# Substitutions in a minibinder against the XerC core-binding domain

The target is the core-binding (CB) domain of the tyrosine recombinase XerC from Rickettsia bellii.

Target sequence: TQIQELIIKWQKYLSLQKNYSNHTLISYNNDLKHFLEFMNYYNSDIVTMDYIKAADIRLMRSWLAKRKCDNFVTSSIARGLSAIKNFYKFLE

Starting minibinder sequence: SLSPLAQMTGAQEAELIVELFGDSPPATYFTKFLAMADVILNDLKDPGHRAKVKEIRAEAKKEGAGAKKDEDKKAIAKKYRAKILAYLRSVS

Computed backbone of the complex, before any changes:
Amino acid sequence: TQIQELIIKWQKYLSLQKNYSNHTLISYNNDLKHFLEFMNYYNSDIVTMDYIKAADIRLMRSWLAKRKCDNFVTSSIARGLSAIKNFYKFLE
Amino acid sequence: SLSPLAQMTGAQEAELIVELFGDSPPATYFTKFLAMADVILNDLKDPGHRAKVKEIRAEAKKEGAGAKKDEDKKAIAKKYRAKILAYLRSVS
Repeated sequence: TQIQELIIKWQKYLSLQKNYSNHTLISYNNDLKHFLEFMNYYNSDIVTMDYIKAADIRLMRSWLAKRKCDNFVTSSIARGLSAIKNFYKFLE
Repeated sequence: SLSPLAQMTGAQEAELIVELFGDSPPATYFTKFLAMADVILNDLKDPGHRAKVKEIRAEAKKEGAGAKKDEDKKAIAKKYRAKILAYLRSVS
């Protein structure tokens, strides 16, 4: 799909241009997957590029609150936040 | 147009982390609060923001060192969590 192709480009960019470690690439990819799955739930619809572009801090806060409820520790929540911000910076 | 998530500042990211810092038993709350403050300090890039949060953390540690009961240490940590949150909101 268009979104899957975008994620592949993002991962290649991080690996080849930014020299991110494999551990970080795997972690960021998992964080984004969970965020997009949460977006499906939040919007009650399959994620689209329009939903991705419309995502705001309220959605982000809701997602992080769910991760807290799922017992993620503070450092993991902070990493997830960094991963999503990184993805959105790439989309610019 | 630029995504709101791409435009989040370090202070806004830190604010979310403090907002989501959860409850825990008195025996562990203060230690977890200090650990959360350290996560924020590692990620804040603005020297003025880092200095202020570091100052608040140091004040919390000093006051907490004087407390004899875990419940009192927890109350102290809650007070300083609110101070950090208020500060971050003021610079966000």

Every structure and outcome here is a computed prediction, and none has been tested by experiment.

1. We begin with Ile17Phe, in the binder's first helix, where isoleucine rests against target Ala78. Consider this substitution, which is predicted to weaken binding sharply. The ring touches target Thr74 as well as Ala78, but binder Ala6 and Met8 lose contacts, including Met8's backbone hydrogen bond to target Lys85. The extra bulk probably shifts the binder. The starting design remains the parent, our best so far.

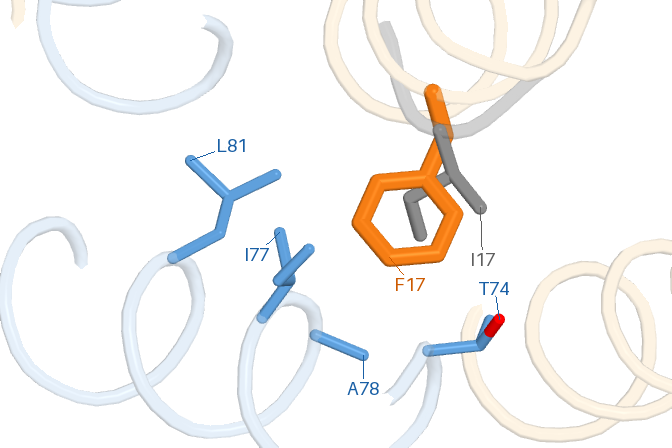
Ile17Phe near target Thr74 and Ala78, with the old side chain gray, the new one orange and target residues blue. These views use one predicted model apiece and draw its polar contacts as dashes; the discussion ignores those that don't recur across predictions.

2. Leu5Met changes a binder loop residue nestled among target Ala55, Asp56, Ile57, Met60 and Tyr88. It is methionine that we evaluate, and the mutant is predicted to bind about as tightly as the parent. It trades target Ala55 for Phe35 and keeps the other neighbors, so a flexible hydrophobic chain of similar size seems acceptable. We keep leucine.

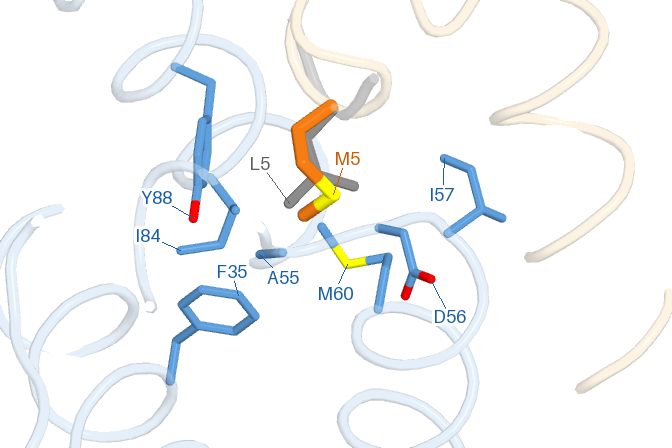
Leu5Met among target Phe35, Ile57, Met60 and Tyr88.

3. Met36Gln takes us to the binder's second helix, where methionine lies against target Thr74. The predicted result, in summary: a large setback. Glutamine hardly reaches that threonine, binder Ile17 leaves target Ala78, and the backbone hydrogen bond to target Lys85 disappears. A polar amide likely makes a poor replacement for the nonpolar contact that steadies this helix.

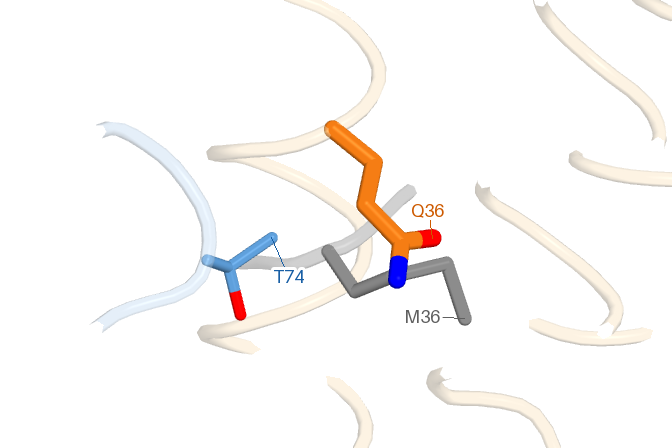
Met36Gln beside target Thr74.

4. Leu16Val shortens a side chain on the binder's first helix that touches target Arg61, Leu64 and Leu81. Consider this trimming, which tends to improve modelled binding. Valine keeps target Arg61 and Leu81 and gives up Leu64, so the contacts alone do not explain the gain. This mutant becomes the parent.

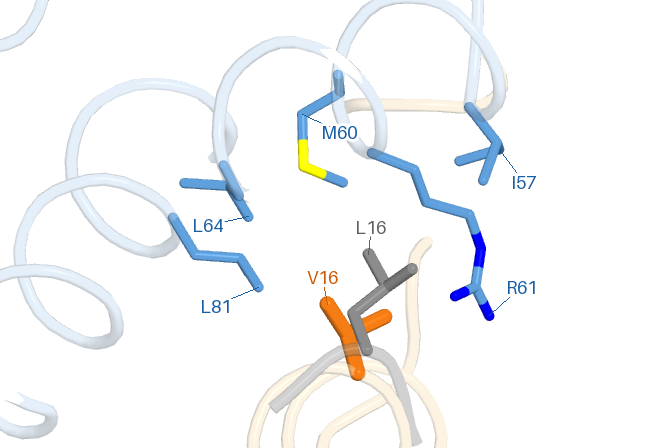
Leu16Val with target Arg61, Leu64 and Leu81.

5. Leu5Val/Ala6Tyr/Leu20Arg changes three binder positions. In the parent, Leu5 fills the pocket around target Met60, Ala6 meets target Tyr88, Lys89 and Glu92, and Leu20 covers target Leu64 and Ala65. Evaluated together, they give a far looser predicted binder. No reliable bound arrangement emerges. An underfilled pocket, a crowded loop or a charge on a nonpolar patch could each contribute, but we cannot separate them.

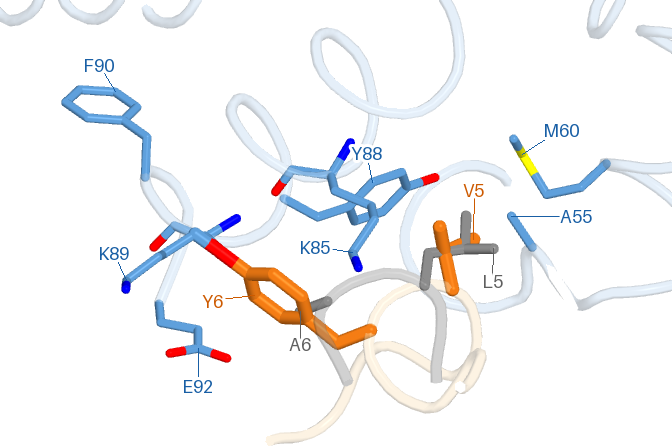
Leu5Val and Ala6Tyr near target Met60, Tyr88, Lys89 and Glu92.

6. Leu5Trp/Gln7His/Val16Ile replaces that same pocket leucine, a glutamine hydrogen-bonded to target Glu92, and the valine touching target Arg61 and Leu81. In summary, the prediction is a large setback. Tryptophan contacts target Phe35, Met60, Trp63, Leu81 and Ile84, histidine keeps the hydrogen bond, and isoleucine only grazes target Arg61 and Leu64. The big ring may reseat the loop, though this mutant isolates no cause.

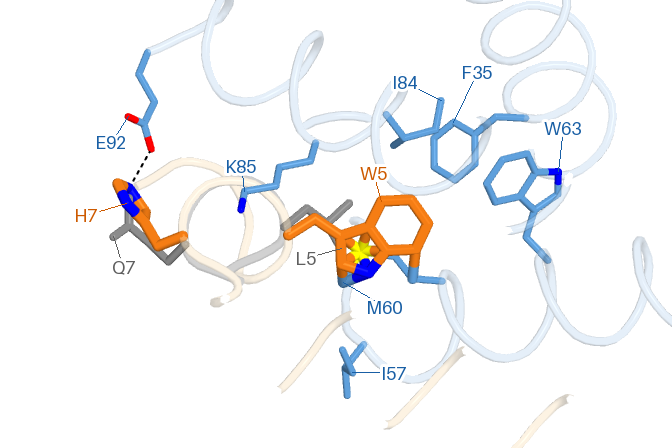
Leu5Trp and Gln7His with target Phe35, Met60, Trp63 and Glu92.

7. Ala6Val enlarges the binder's loop alanine that sits against target Tyr88, Lys89 and Glu92. Consider this small addition, which is expected to worsen binding greatly. Valine loses target Lys89, and binder Met8 and Val16 both come away from target Leu81. A branched side chain probably keeps the loop from settling close, with effects that reach the first helix.

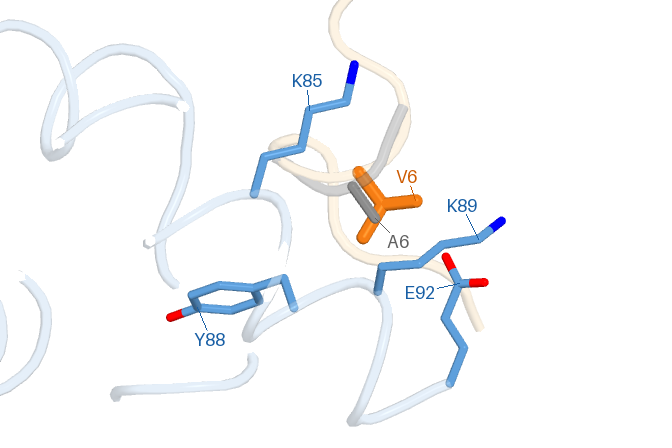
Ala6Val beside target Tyr88, Lys89 and Glu92.

8. Ser3Tyr alters a binder loop residue that touches target Tyr88. It is a much larger side chain under evaluation, and predicted binding is about as tight as the parent's. Tyrosine adds target Lys53, Leu91 and Glu92, and binder Ser1 gains a hydrogen bond to that glutamate, but binder Leu5 loses target Ile57. Gains at the edge may be offset in the pocket. Serine stays.

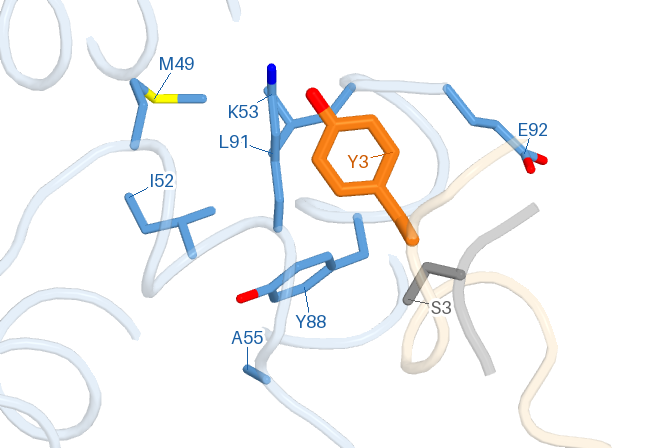
Ser3Tyr among target Lys53, Tyr88, Leu91 and Glu92.

9. Val16Ser puts a small polar group where the binder's valine meets target Arg61 and Leu81. Our summary of the prediction: a setback. Serine forms a hydrogen bond to that arginine but gives up the packing against both residues. The bond apparently does not repay the lost nonpolar contact, and we keep valine.

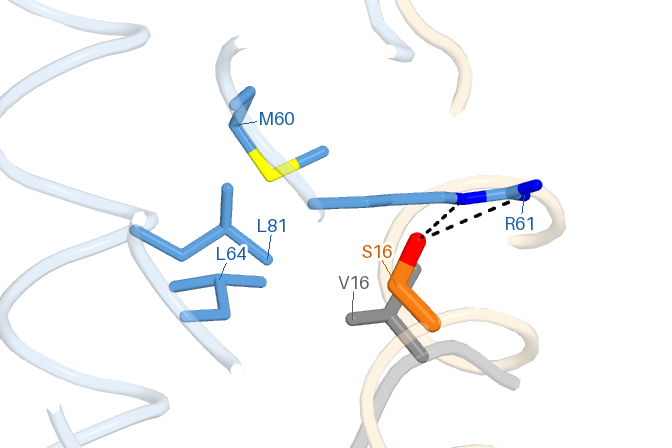
Val16Ser near target Arg61 and Leu81.

10. Leu20Pro replaces the leucine in the binder's first helix that covers target Leu64 and Ala65. Consider proline here, which is predicted to weaken binding severely. The mutant cannot be placed on the target with any certainty. Proline lacks the backbone amide hydrogen that helical bonding uses, so a distorted helix is a plausible cause.

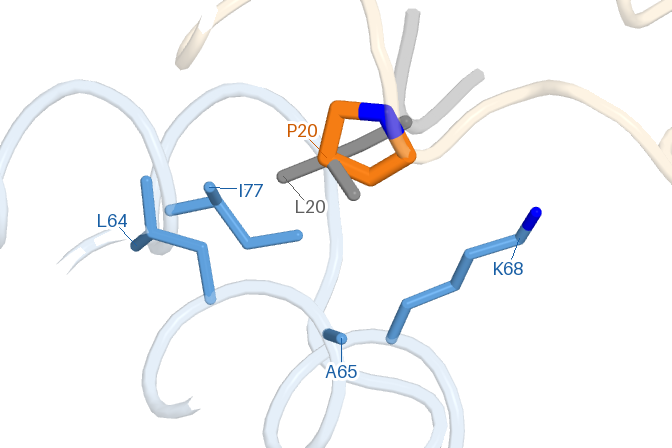
Leu20Pro with target Leu64, Ala65 and Lys68.

11. Ala6Val/Glu19Leu/Asp43Ala changes the binder's alanine beside target Tyr88, a glutamate salt-bridged to target Arg61, and an aspartate that just brushes target Ala78. It is the trio we evaluate, and the computed binding is far looser than the parent's. We have no dependable new contacts to read. Ala6Val was damaging alone and removing the salt bridge may add to that, while the effect of Asp43Ala is unknown.

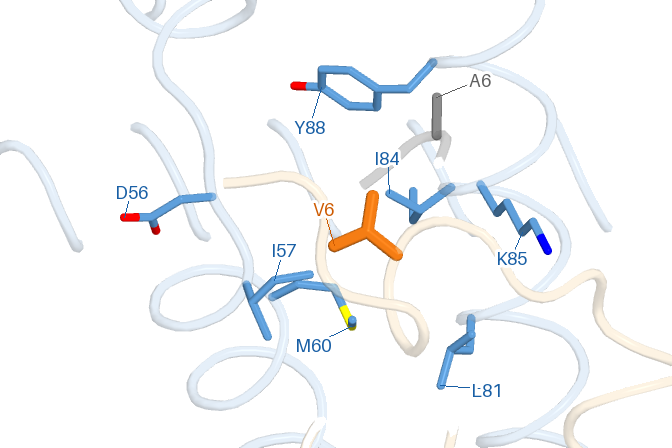
Ala6Val, with the mutant laid onto the earlier design's pose, near target Ile84, Lys85 and Tyr88.

12. Leu5Trp now comes alone, at the binder leucine surrounded by target Ala55, Asp56, Ile57, Met60 and Tyr88. The computed result, in short: a large setback. How this mutant would sit on the target is unresolved. Since methionine is tolerated and both tryptophan mutants fare badly, the pocket likely has a size limit.

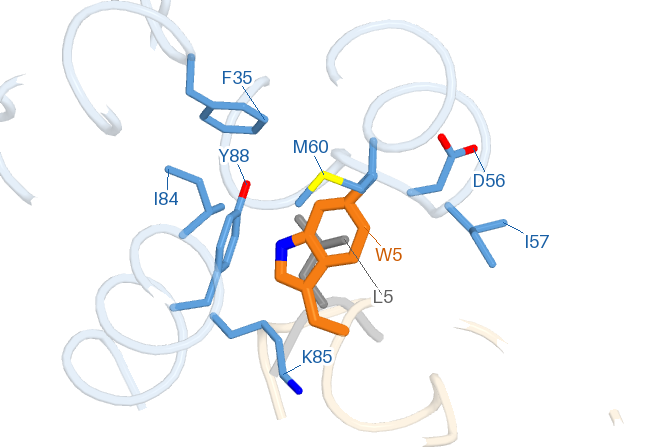
Leu5Trp among target Phe35, Ile57, Met60 and Tyr88.

13. Gly22Ala adds a methyl group in the loop after the binder's first helix, where glycine scarcely meets target Lys68. Consider this substitution, which tends to leave predicted binding alone. Binder Ala22 and Leu20 both now contact that lysine, while binder Ser3 loses target Tyr88. These peripheral contacts seem to matter little or to cancel, and the parent stands.

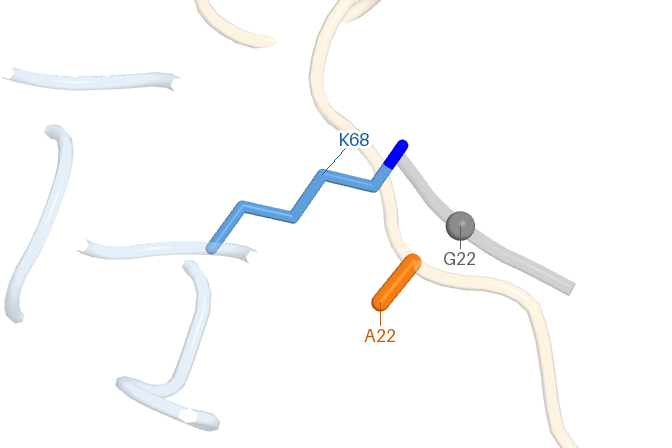
Gly22Ala beside target Lys68.

14. Glu19Tyr replaces the glutamate on the binder's first helix that pairs with target Arg61. With tyrosine under evaluation, we get a much looser predicted binder than the parent. The modelled complex is too uncertain to show new contacts. A neutral ring cannot form the salt bridge, which is the likely cost.

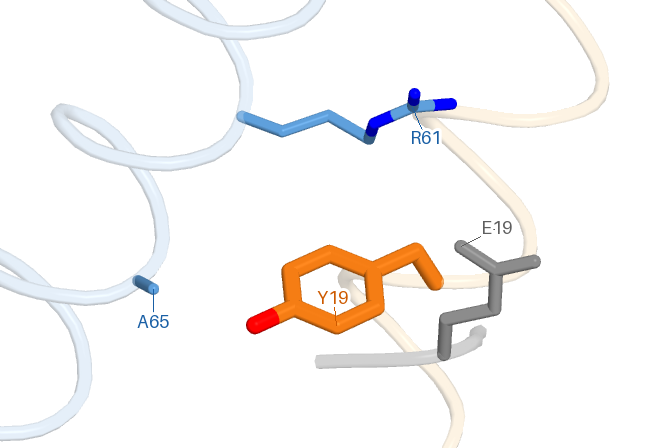
Glu19Tyr near target Arg61 and Ala65.

15. Leu2Arg sits near the binder's amino terminus, where leucine leans on target Glu92. In summary, the prediction is a neutral change. Arginine makes a salt bridge with that glutamate, but a pair at the end of a chain is probably mobile and well hydrated, and so worth little. We do not carry it forward.

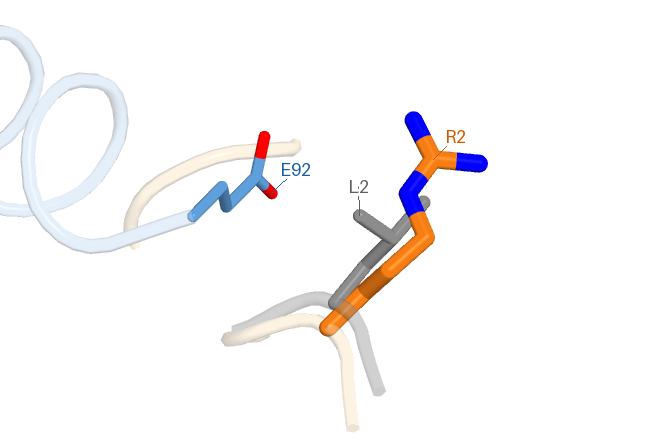
Leu2Arg beside target Glu92.

16. Glu19Arg reverses the charge of the binder's partner for target Arg61. Consider this reversal, which is expected to worsen binding greatly. Two positive groups now lie close together. Some contacts appear elsewhere, but binder Leu5 loses target Ile57 and binder Met8 loses its hydrogen bond to target Lys85. Every mutant lacking Glu19 fares badly, suggesting that its negative charge matters.

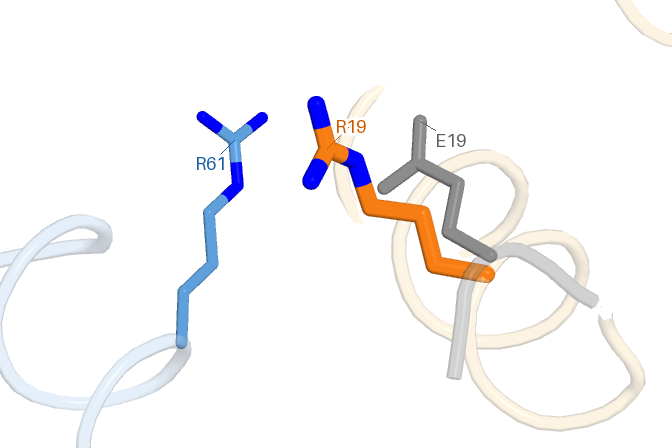
Glu19Arg beside target Arg61.

17. Glu13Lys alters a residue on the binder's first helix that touches target Leu81 and forms a salt bridge with target Lys85. It is another charge reversal that we evaluate, and the mutant is predicted to bind far more loosely. Lysine keeps the leucine contact but loses the bridge, while binder Leu20 and Val39 each shed a contact. Packing alone apparently cannot replace the charge pairing.

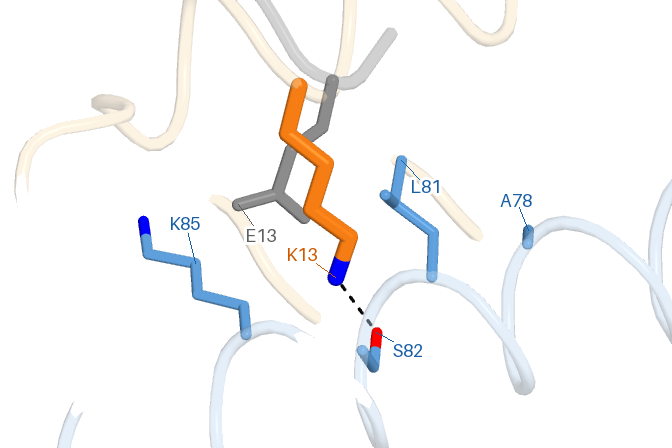
Glu13Lys with target Leu81 and Lys85.

18. Asp43Phe replaces an aspartate on the binder's second helix that only skims target Ala78. Our summary of the prediction: an improvement. Phenylalanine lies against target Ala78 and Leu81, and binder Ile17 gains target Ile77 and Leu81, although binder Val16 loses the latter. A hydrophobic ring probably suits this nonpolar patch better than a carboxylate does. The parent now carries Leu16Val/Asp43Phe.

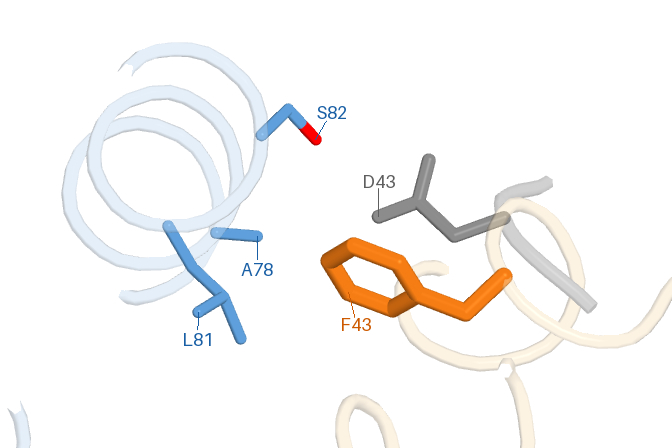
Asp43Phe near target Ala78, Leu81 and Ser82.

19. Val16Leu/Ile17Leu/Leu20Ala reshapes the binder's first helix. In the parent, Val16 touches target Arg61, Ile17 meets target Ile77, Ala78 and Leu81, and Leu20 covers target Leu64 and Ala65. Consider this combination, which tends to improve computed binding. Leu16 adds target Leu64, Leu17 keeps the isoleucine's partners, and Ala20 meets target Leu64 and Ile77. Binder Glu19 gains a backbone hydrogen bond to target Lys68, though binder Arg81 brings a like charge near that lysine and binder Phe43 loses target Leu81. Less bulk at position 20 may make room for leucine at 16, but no single substitution can take the credit. We keep all three.

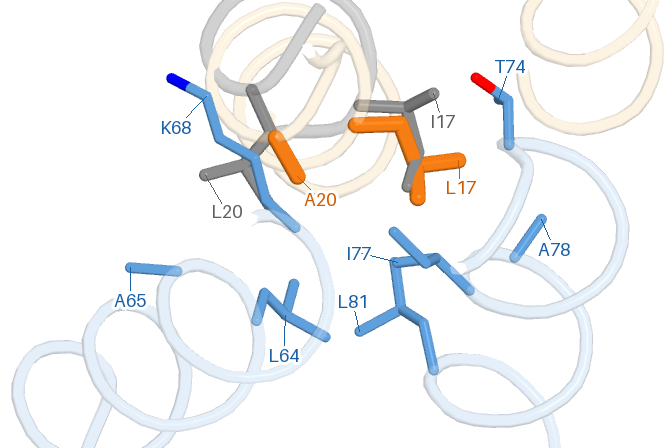
Ile17Leu and Leu20Ala among target Leu64, Ile77, Ala78 and Leu81.

This last mutant is the best overall, and it is predicted to bind far better than the start. Because position 16 has returned to leucine, its net change is Ile17Leu/Leu20Ala/Asp43Phe.

Final sequence: SLSPLAQMTGAQEAELLVEAFGDSPPATYFTKFLAMADVILNFLKDPGHRAKVKEIRAEAKKEGAGAKKDEDKKAIAKKYRAKILAYLRSVS

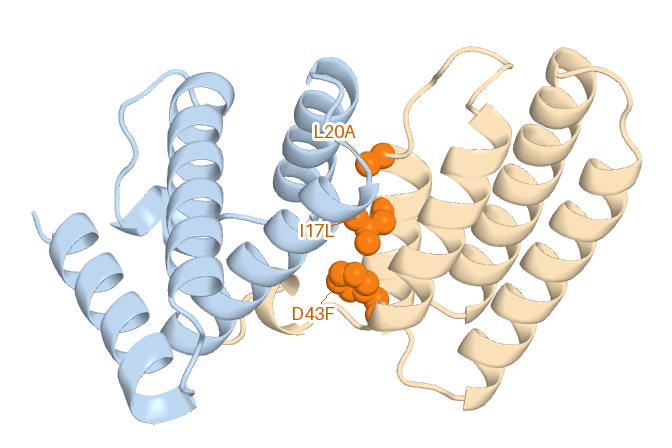
The whole final complex, with the target pale blue, the binder pale orange and side chains that differ from the start as orange spheres.

So what does this target want from a binder? In the binder's opening loop, the predictions favor a medium hydrophobic side chain at position 5, leucine or methionine, for the pocket around target Met60 and Tyr88. They favor a small alanine at 6, with the backbone of binder Met8 placed to bond with target Lys85. On the first helix they favor glutamates at 13 and 19, facing target Lys85 and Arg61.

Across target Leu64, Ile77, Ala78 and Leu81, the predictions favor nonpolar side chains sized as a group, with binder Leu16, Leu17 and Ala20 the best set tried. From the second helix, they favor Met36 against target Thr74 and Phe43 over target Ala78. The extra contacts tried at binder positions 2, 3 and 22 bring no clear predicted gain.

The predictions argue against tryptophan at binder position 5, valine at 6, phenylalanine at 17 and proline at 20. They also discourage the polar replacements tried at 16 and 36, and giving up either salt bridge on the first helix.